# Edits to a minibinder against a DUF86 domain-containing protein

The target is a DUF86 domain-containing protein from Actinomycetes, or possibly one domain of it.

Target sequence: MRRRQPKLVLEEALAHFEVVAEYGSGEVADQKTVDAICMRLSAGIEALSALSAADREALFGDVWNQMWGMRNRIAHGYLLVEPAIVRSTVDRDLPMMIEVVEAAIHRL

Starting binder: MTEQERKIEAAEEKERELEEKIPILLGKAREAKDAGDEEAKRIYIKQAEKLVSKLDDVQRFLESQ

A model of the two together, with the target as the first chain:
């Protein structure tokens, strides 16, 4: 795995999360929108995995563990069985994820 | 092999075990949902969530090594 500049990694993740916010701003009723949200969420969280564990702990603390847990649920198809979780994720979790990534960008 | 190396190997084996079991449980939850059996679906989802939570813990341990 190629080591990347932390600020570029954070900006990539933020771009993905902002697309999720856009897709989730309206009704999330169709499978295409759900799939796009899940793909972008997973891509953003996976982008952050390019940071070292020490950097993730310093920048995000326990929020990293919450994000990775969400990525695991997406990867195993959890949302195919419980799609209502997508609405909850966009409304409750995503704003905090964006906030901590934005704060991390400003600290670098 | 040191005690720490034994713990890492055990965690890696547990990770593989969980990765195999979680999709099976979620497949059963989907079958229950398709059959209209909401109680069975809920039970399988609860079991899968327990395993996903364990996977989270195992991966966090491995990350710290």

All structures and binding effects described here are computed, not measured.

1. What happens when binder Glu63, at the end of helix 2, changes to Met? The edit is expected to help. Glu63 lies against target Ala53 and forms a salt bridge with target Arg56, whereas Met rests on target Trp64 and Trp68. A flexible, uncharged chain probably suits these aromatic rings well enough to outweigh the lost charge pair. This mutant becomes the current lead.

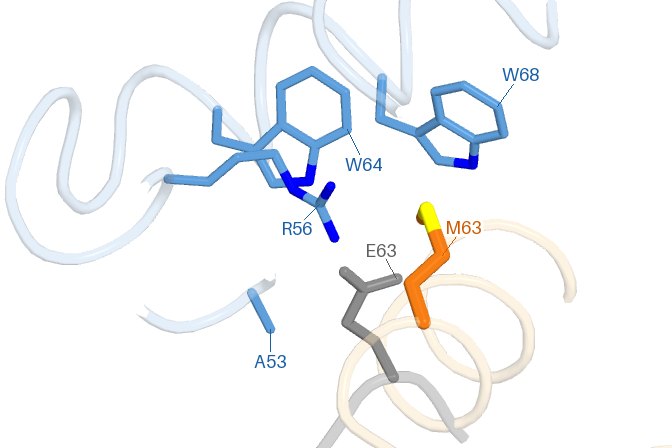
Glu63 to Met, with the old side chain in gray, the new one in orange, and target Ala53, Arg56, Trp64 and Trp68 in blue. In every panel, a dashed line is a polar contact in that particular model; a bond that most other predictions lack is treated as absent in the text.

2. How does Met63 to Ala fare at the same position? It is computed to be unfavorable. Ala makes no lasting contact with the target, presumably because a methyl group cannot reach the tryptophans. Met63 stays.

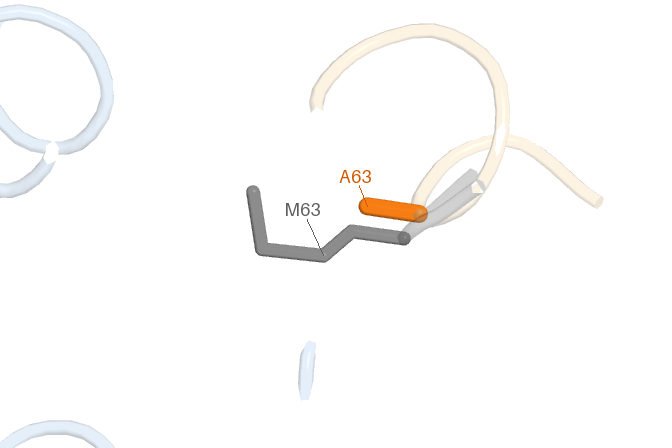
Met63 to Ala, with the old binder laid onto the new pose and no target residue near enough to draw.

3. What does Arg60 to Asn do, a turn earlier on helix 2? By the model, binding is about as likely as before. Asn keeps the hydrogen bond to target Asn65 without Arg's packing against it, which suggests that the positive charge is dispensable. The edit is not kept.

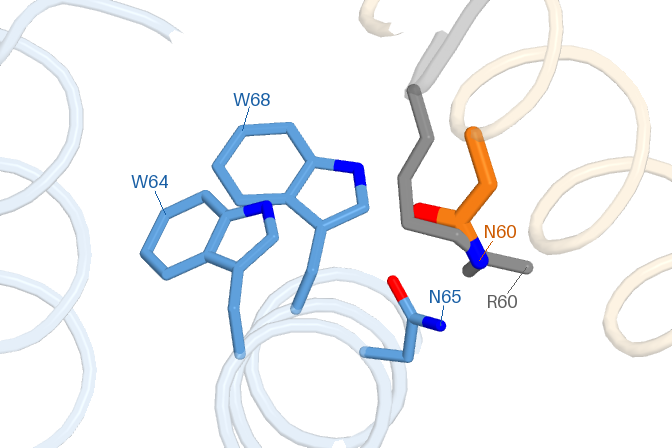
Arg60 to Asn beside target Trp64, Asn65 and Trp68.

4. What is the effect of Pro23 to Glu in helix 1? This edit is expected to hurt. Either residue only grazes target His76, but elsewhere binder Glu19 loses its hydrogen bond to that histidine, and binder Glu49 and Asp56 lose their salt bridges to target Arg73. The cost therefore seems indirect, and Pro23 remains.

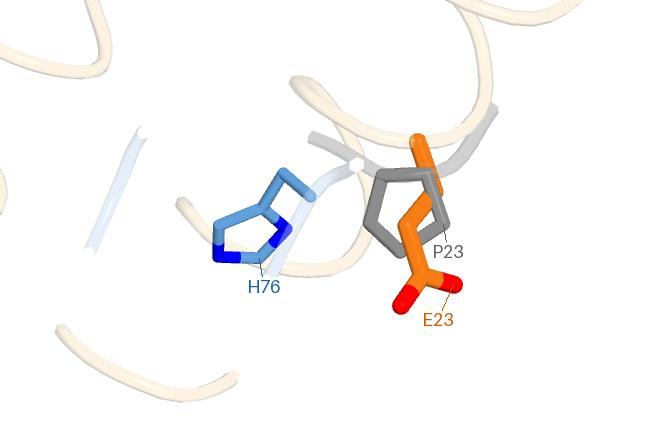
Pro23 to Glu near target His76.

5. How about Glu19 to Ser, also in helix 1? The mutant is far less likely to bind, by the model, and is dropped. Glu19 hydrogen-bonds to target His76 in the current lead. Ser may be too short to do so, though the mutant has no reliable placement on the target to confirm this.

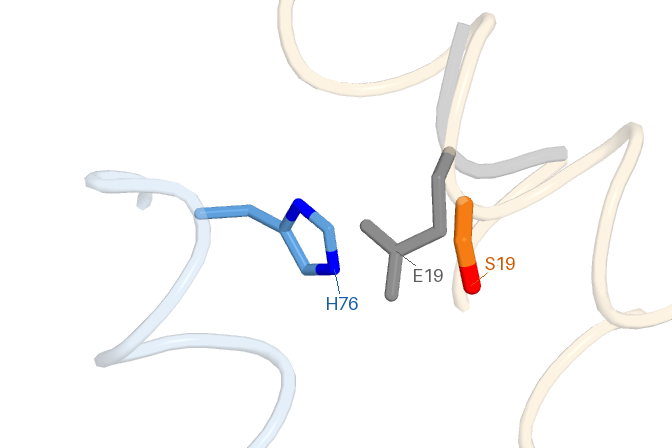
Glu19 to Ser, shown with target His76.

6. What follows from Asp56 to Glu in helix 2? The change is computed to be strongly unfavorable. Asp56 hydrogen-bonds to target Asn72 and forms a salt bridge with target Arg73, while with Glu the binder's position becomes uncertain. Since the charge is the same, the extra methylene probably misplaces the carboxylate. Asp56 is retained.

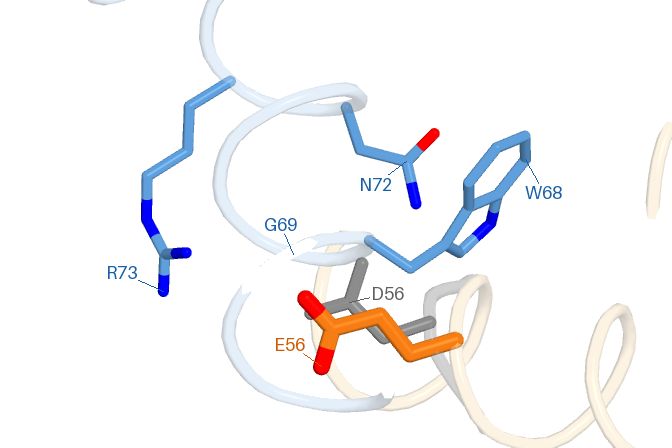
Asp56 to Glu with target Trp68, Gly69, Asn72 and Arg73.

7. What does Ser53 to Glu bring, midway along helix 2? Binding becomes less likely, by the model. Ser53 hydrogen-bonds to target Arg73, which Glu hardly contacts despite its complementary charge. A small hydroxyl appears to fit this spot better than an acid, and Ser53 stays.

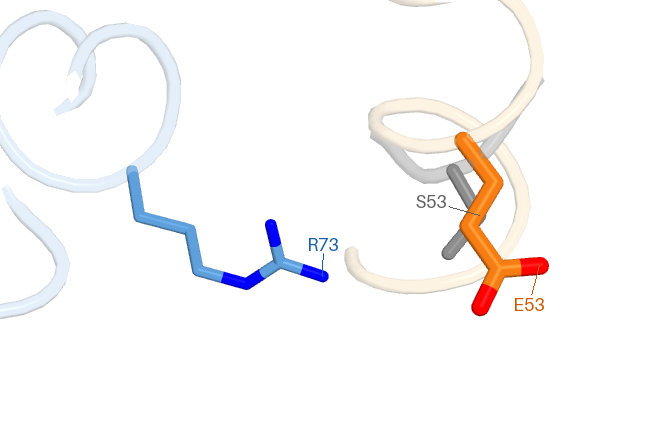
Ser53 to Glu next to target Arg73.

8. How does the binder respond to Gln59 to Tyr in helix 2? The edit is expected to hurt badly and is not kept. Gln59 hydrogen-bonds to target Trp68 and Asn72 and also leans on that tryptophan. The mutant cannot be placed with confidence, perhaps because a bulky ring cannot reproduce the amide's bonding geometry.

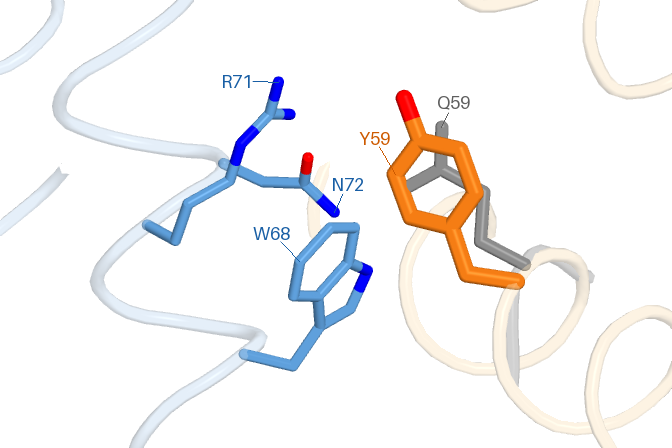
Gln59 to Tyr, laid onto the earlier design's pose, with target Trp68, Arg71 and Asn72.

9. What if Ser53 to Asp and Met63 to Tyr are made together in helix 2? The pair is computed to be unfavorable. It replaces the hydroxyl that bonds to target Arg73 and the chain that lies on target Trp64 and Trp68. With no trustworthy pose for the mutant, the new contacts are unknown, and neither edit can be blamed alone. Both are dropped.

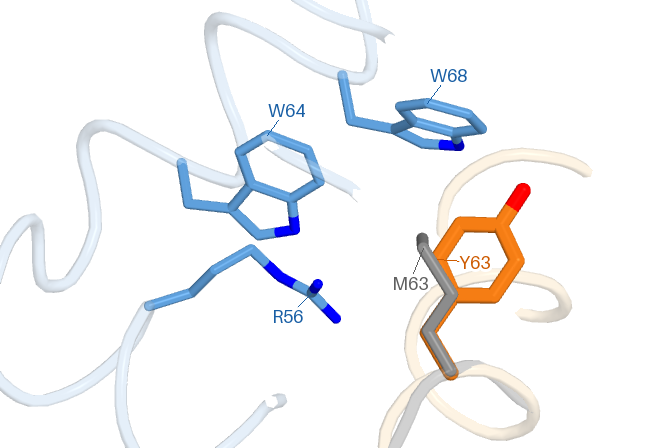
Met63 to Tyr, laid onto the earlier design's pose, with target Arg56, Trp64 and Trp68.

10. What comes of Ile45 to Trp with Arg60 to Ser, toward opposite ends of helix 2? This mutant is more likely to bind, by the model. Trp keeps Ile's contacts with target Tyr78 and Val81 and extends to target Glu82 and Ile85. Ser gives up the hydrogen bond to target Asn65 and only brushes it. The broad indole surface plausibly supplies the gain, though neither edit is tested alone. Both enter the current lead.

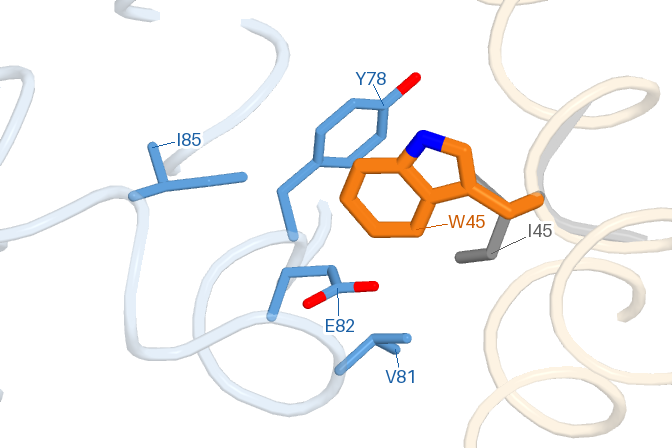
Ile45 to Trp with target Tyr78, Val81, Glu82 and Ile85.

11. How do Glu19 to Tyr in helix 1 and Met63 to Leu in helix 2 fare? Together they are expected to hurt greatly. Tyr rests against target His76 without Glu's hydrogen bond. Leu still touches target Trp68, and its backbone bonds to target Arg56, but it loses target Trp64. Either loss could matter, although the Glu19 to Ser result casts suspicion on position 19. Neither edit is kept.

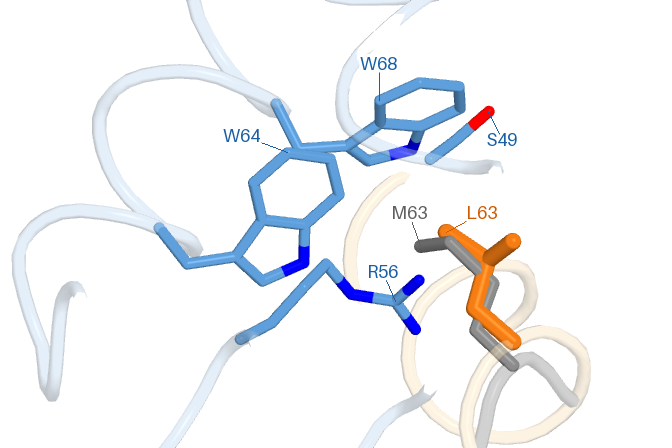
Met63 to Leu with target Ser49, Arg56, Trp64 and Trp68.

12. What about Ser60 to Leu in helix 2? It is computed to be favorable and joins the current lead. Where Ser scarcely reaches target Asn65, Leu sits against both that residue and target Trp68. It probably extends the nonpolar cover that binder Met63 gives the tryptophan. Farther away, binder Lys33 gains a hydrogen bond to the backbone of target Leu80.

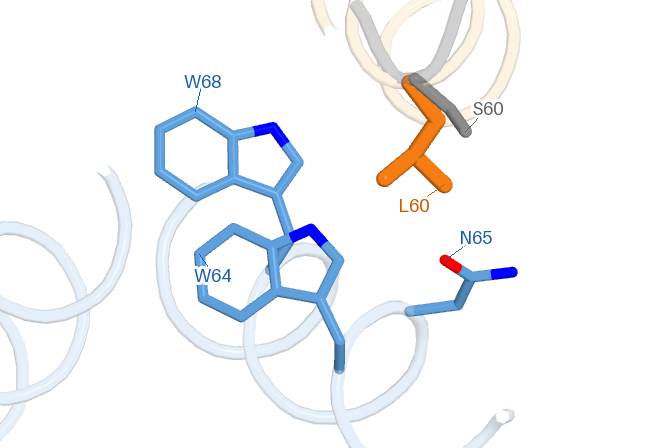
Ser60 to Leu beside target Trp64, Asn65 and Trp68.

13. What results from Lys33 to Leu in helix 1 plus Asp56 to Phe in helix 2? Binding is much less likely, by the model, and no dependable pose emerges. Nonpolar side chains cannot make Lys33's hydrogen bonds to the backbone of target Leu80 and Val81, or Asp56's links to target Asn72 and Arg73. Given the Asp56 to Glu result, position 56 is the likelier cause, but this mutant cannot separate the edits. The current lead stands.

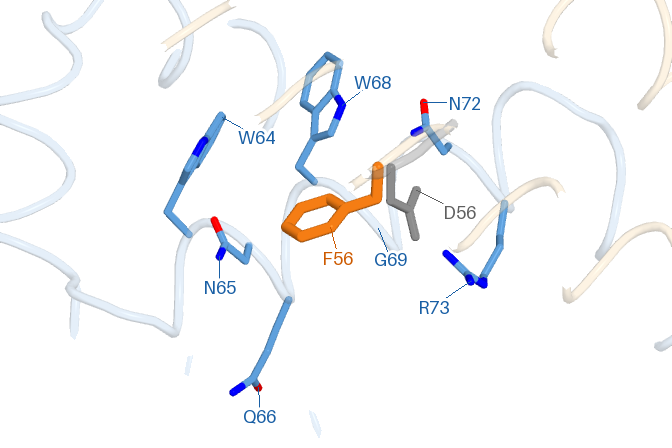
Asp56 to Phe, laid onto the earlier design's pose, with target residues including Trp68, Asn72 and Arg73.

14. What do Ala48 to Gln and Met63 to Gln do, both in helix 2? The combination is computed to be roughly neutral and is not carried forward. Position 48 trades a glancing contact with target Tyr78 for one with target His76. Gln63 hydrogen-bonds to target Trp64, which may make up for losing Met's packing on the tryptophans.

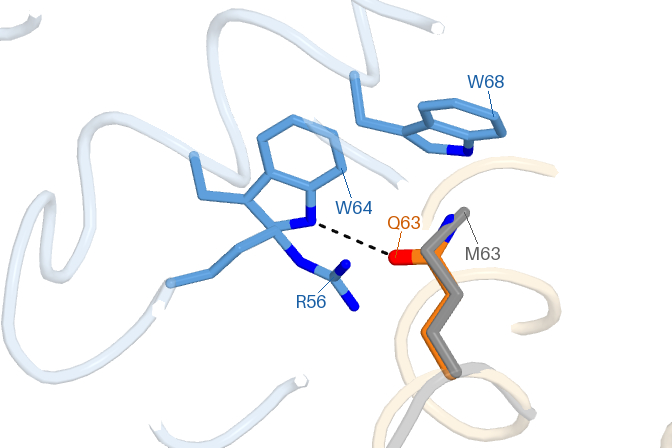
Met63 to Gln with target Arg56, Trp64 and Trp68.

15. How does Arg30 to Glu, a charge reversal in helix 1, turn out? It is expected to make little difference. Arg lies against target Leu80, while Glu just skims target Leu79. The binder shifts, so that its Lys33 loses the bonds to the target backbone while its Trp45 picks up target Leu79 and Leu80. These changes may cancel out. Arg30 stays.

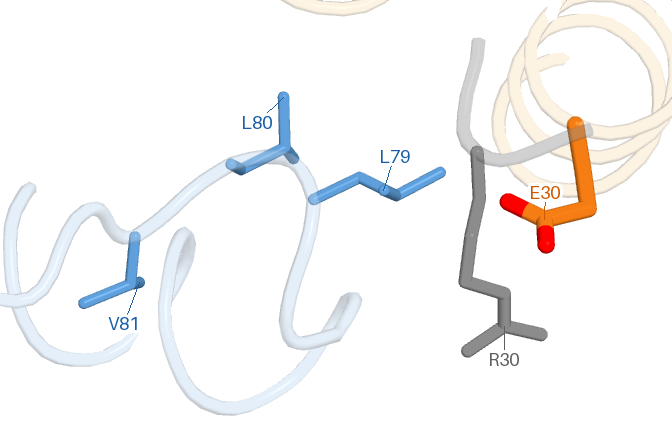
Arg30 to Glu near target Leu79, Leu80 and Val81.

16. What happens with Leu26 to Arg in helix 1 and Ala48 to Ile in helix 2? The pair is expected to help, and both edits are kept. Leu26 touches target His76 and Tyr78, whereas Arg lies along the histidine and hydrogen-bonds to its backbone. Ala48 grazes target Tyr78, and Ile makes no stable target contact. Binder Trp45, Val52 and Leu55 gain contact with target Gly77, Asn72 and His76 respectively, while binder Glu19 and Lys33 lose their hydrogen bonds to the target. Arg's new bond is a plausible source of the gain, but Ile could contribute indirectly.

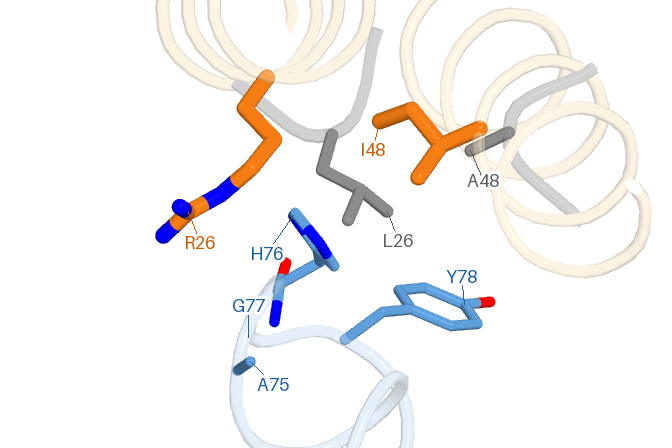
Leu26 to Arg and Ala48 to Ile with target Ala75, His76, Gly77 and Tyr78.

The best design overall is mutant 16, which carries Leu26 to Arg, Ile45 to Trp, Ala48 to Ile, Arg60 to Leu and Glu63 to Met. By the model, it is far more likely to bind than the starting binder, and its interface is predicted with confidence.

Final binder: MTEQERKIEAAEEKERELEEKIPILRGKAREAKDAGDEEAKRIYWKQIEKLVSKLDDVQLFLMSQ

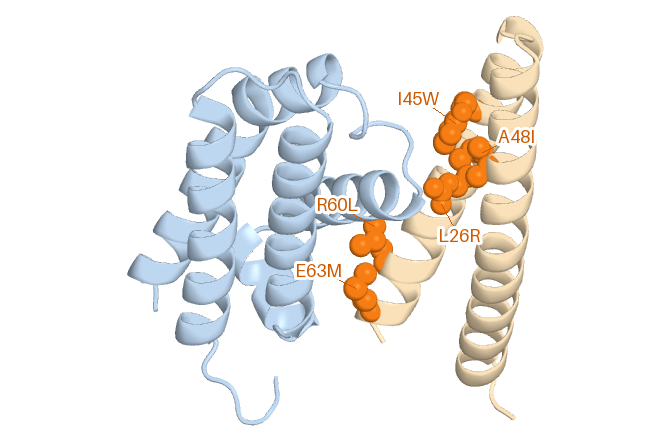
The whole final complex, with the target in pale blue, the binder in pale orange and side chains that differ from the start as orange spheres.

Against this target, the predictions favor a precisely fitted polar center on helix 2. Binder Glu49, Ser53 and Asp56 engage target Arg73, Asp56 and Gln59 bond to target Asn72, and Gln59 also bonds to target Trp68. The preferred side chains are a small hydroxyl at 53, a short acid at 56 and an amide at 59.

On either side of this center, they favor large nonpolar side chains: binder Trp45 against target Gly77 and Tyr78, and binder Leu60 and Met63 over the patch formed by target Trp64, Asn65 and Trp68. Position 63 seems to need a long, flexible, uncharged chain, with Gln tolerated in one paired mutant. Target His76 is best met with packing, from binder Ile22, Val52 and Leu55, plus a hydrogen bond, which comes from binder Glu19 in earlier leads and Arg26 in the final design.

The predictions argue against lengthening Asp56, putting an aromatic ring at 59, placing Glu at 23 or 53, trimming 63 to Ala, or replacing Glu19 when nothing else bonds to target His76.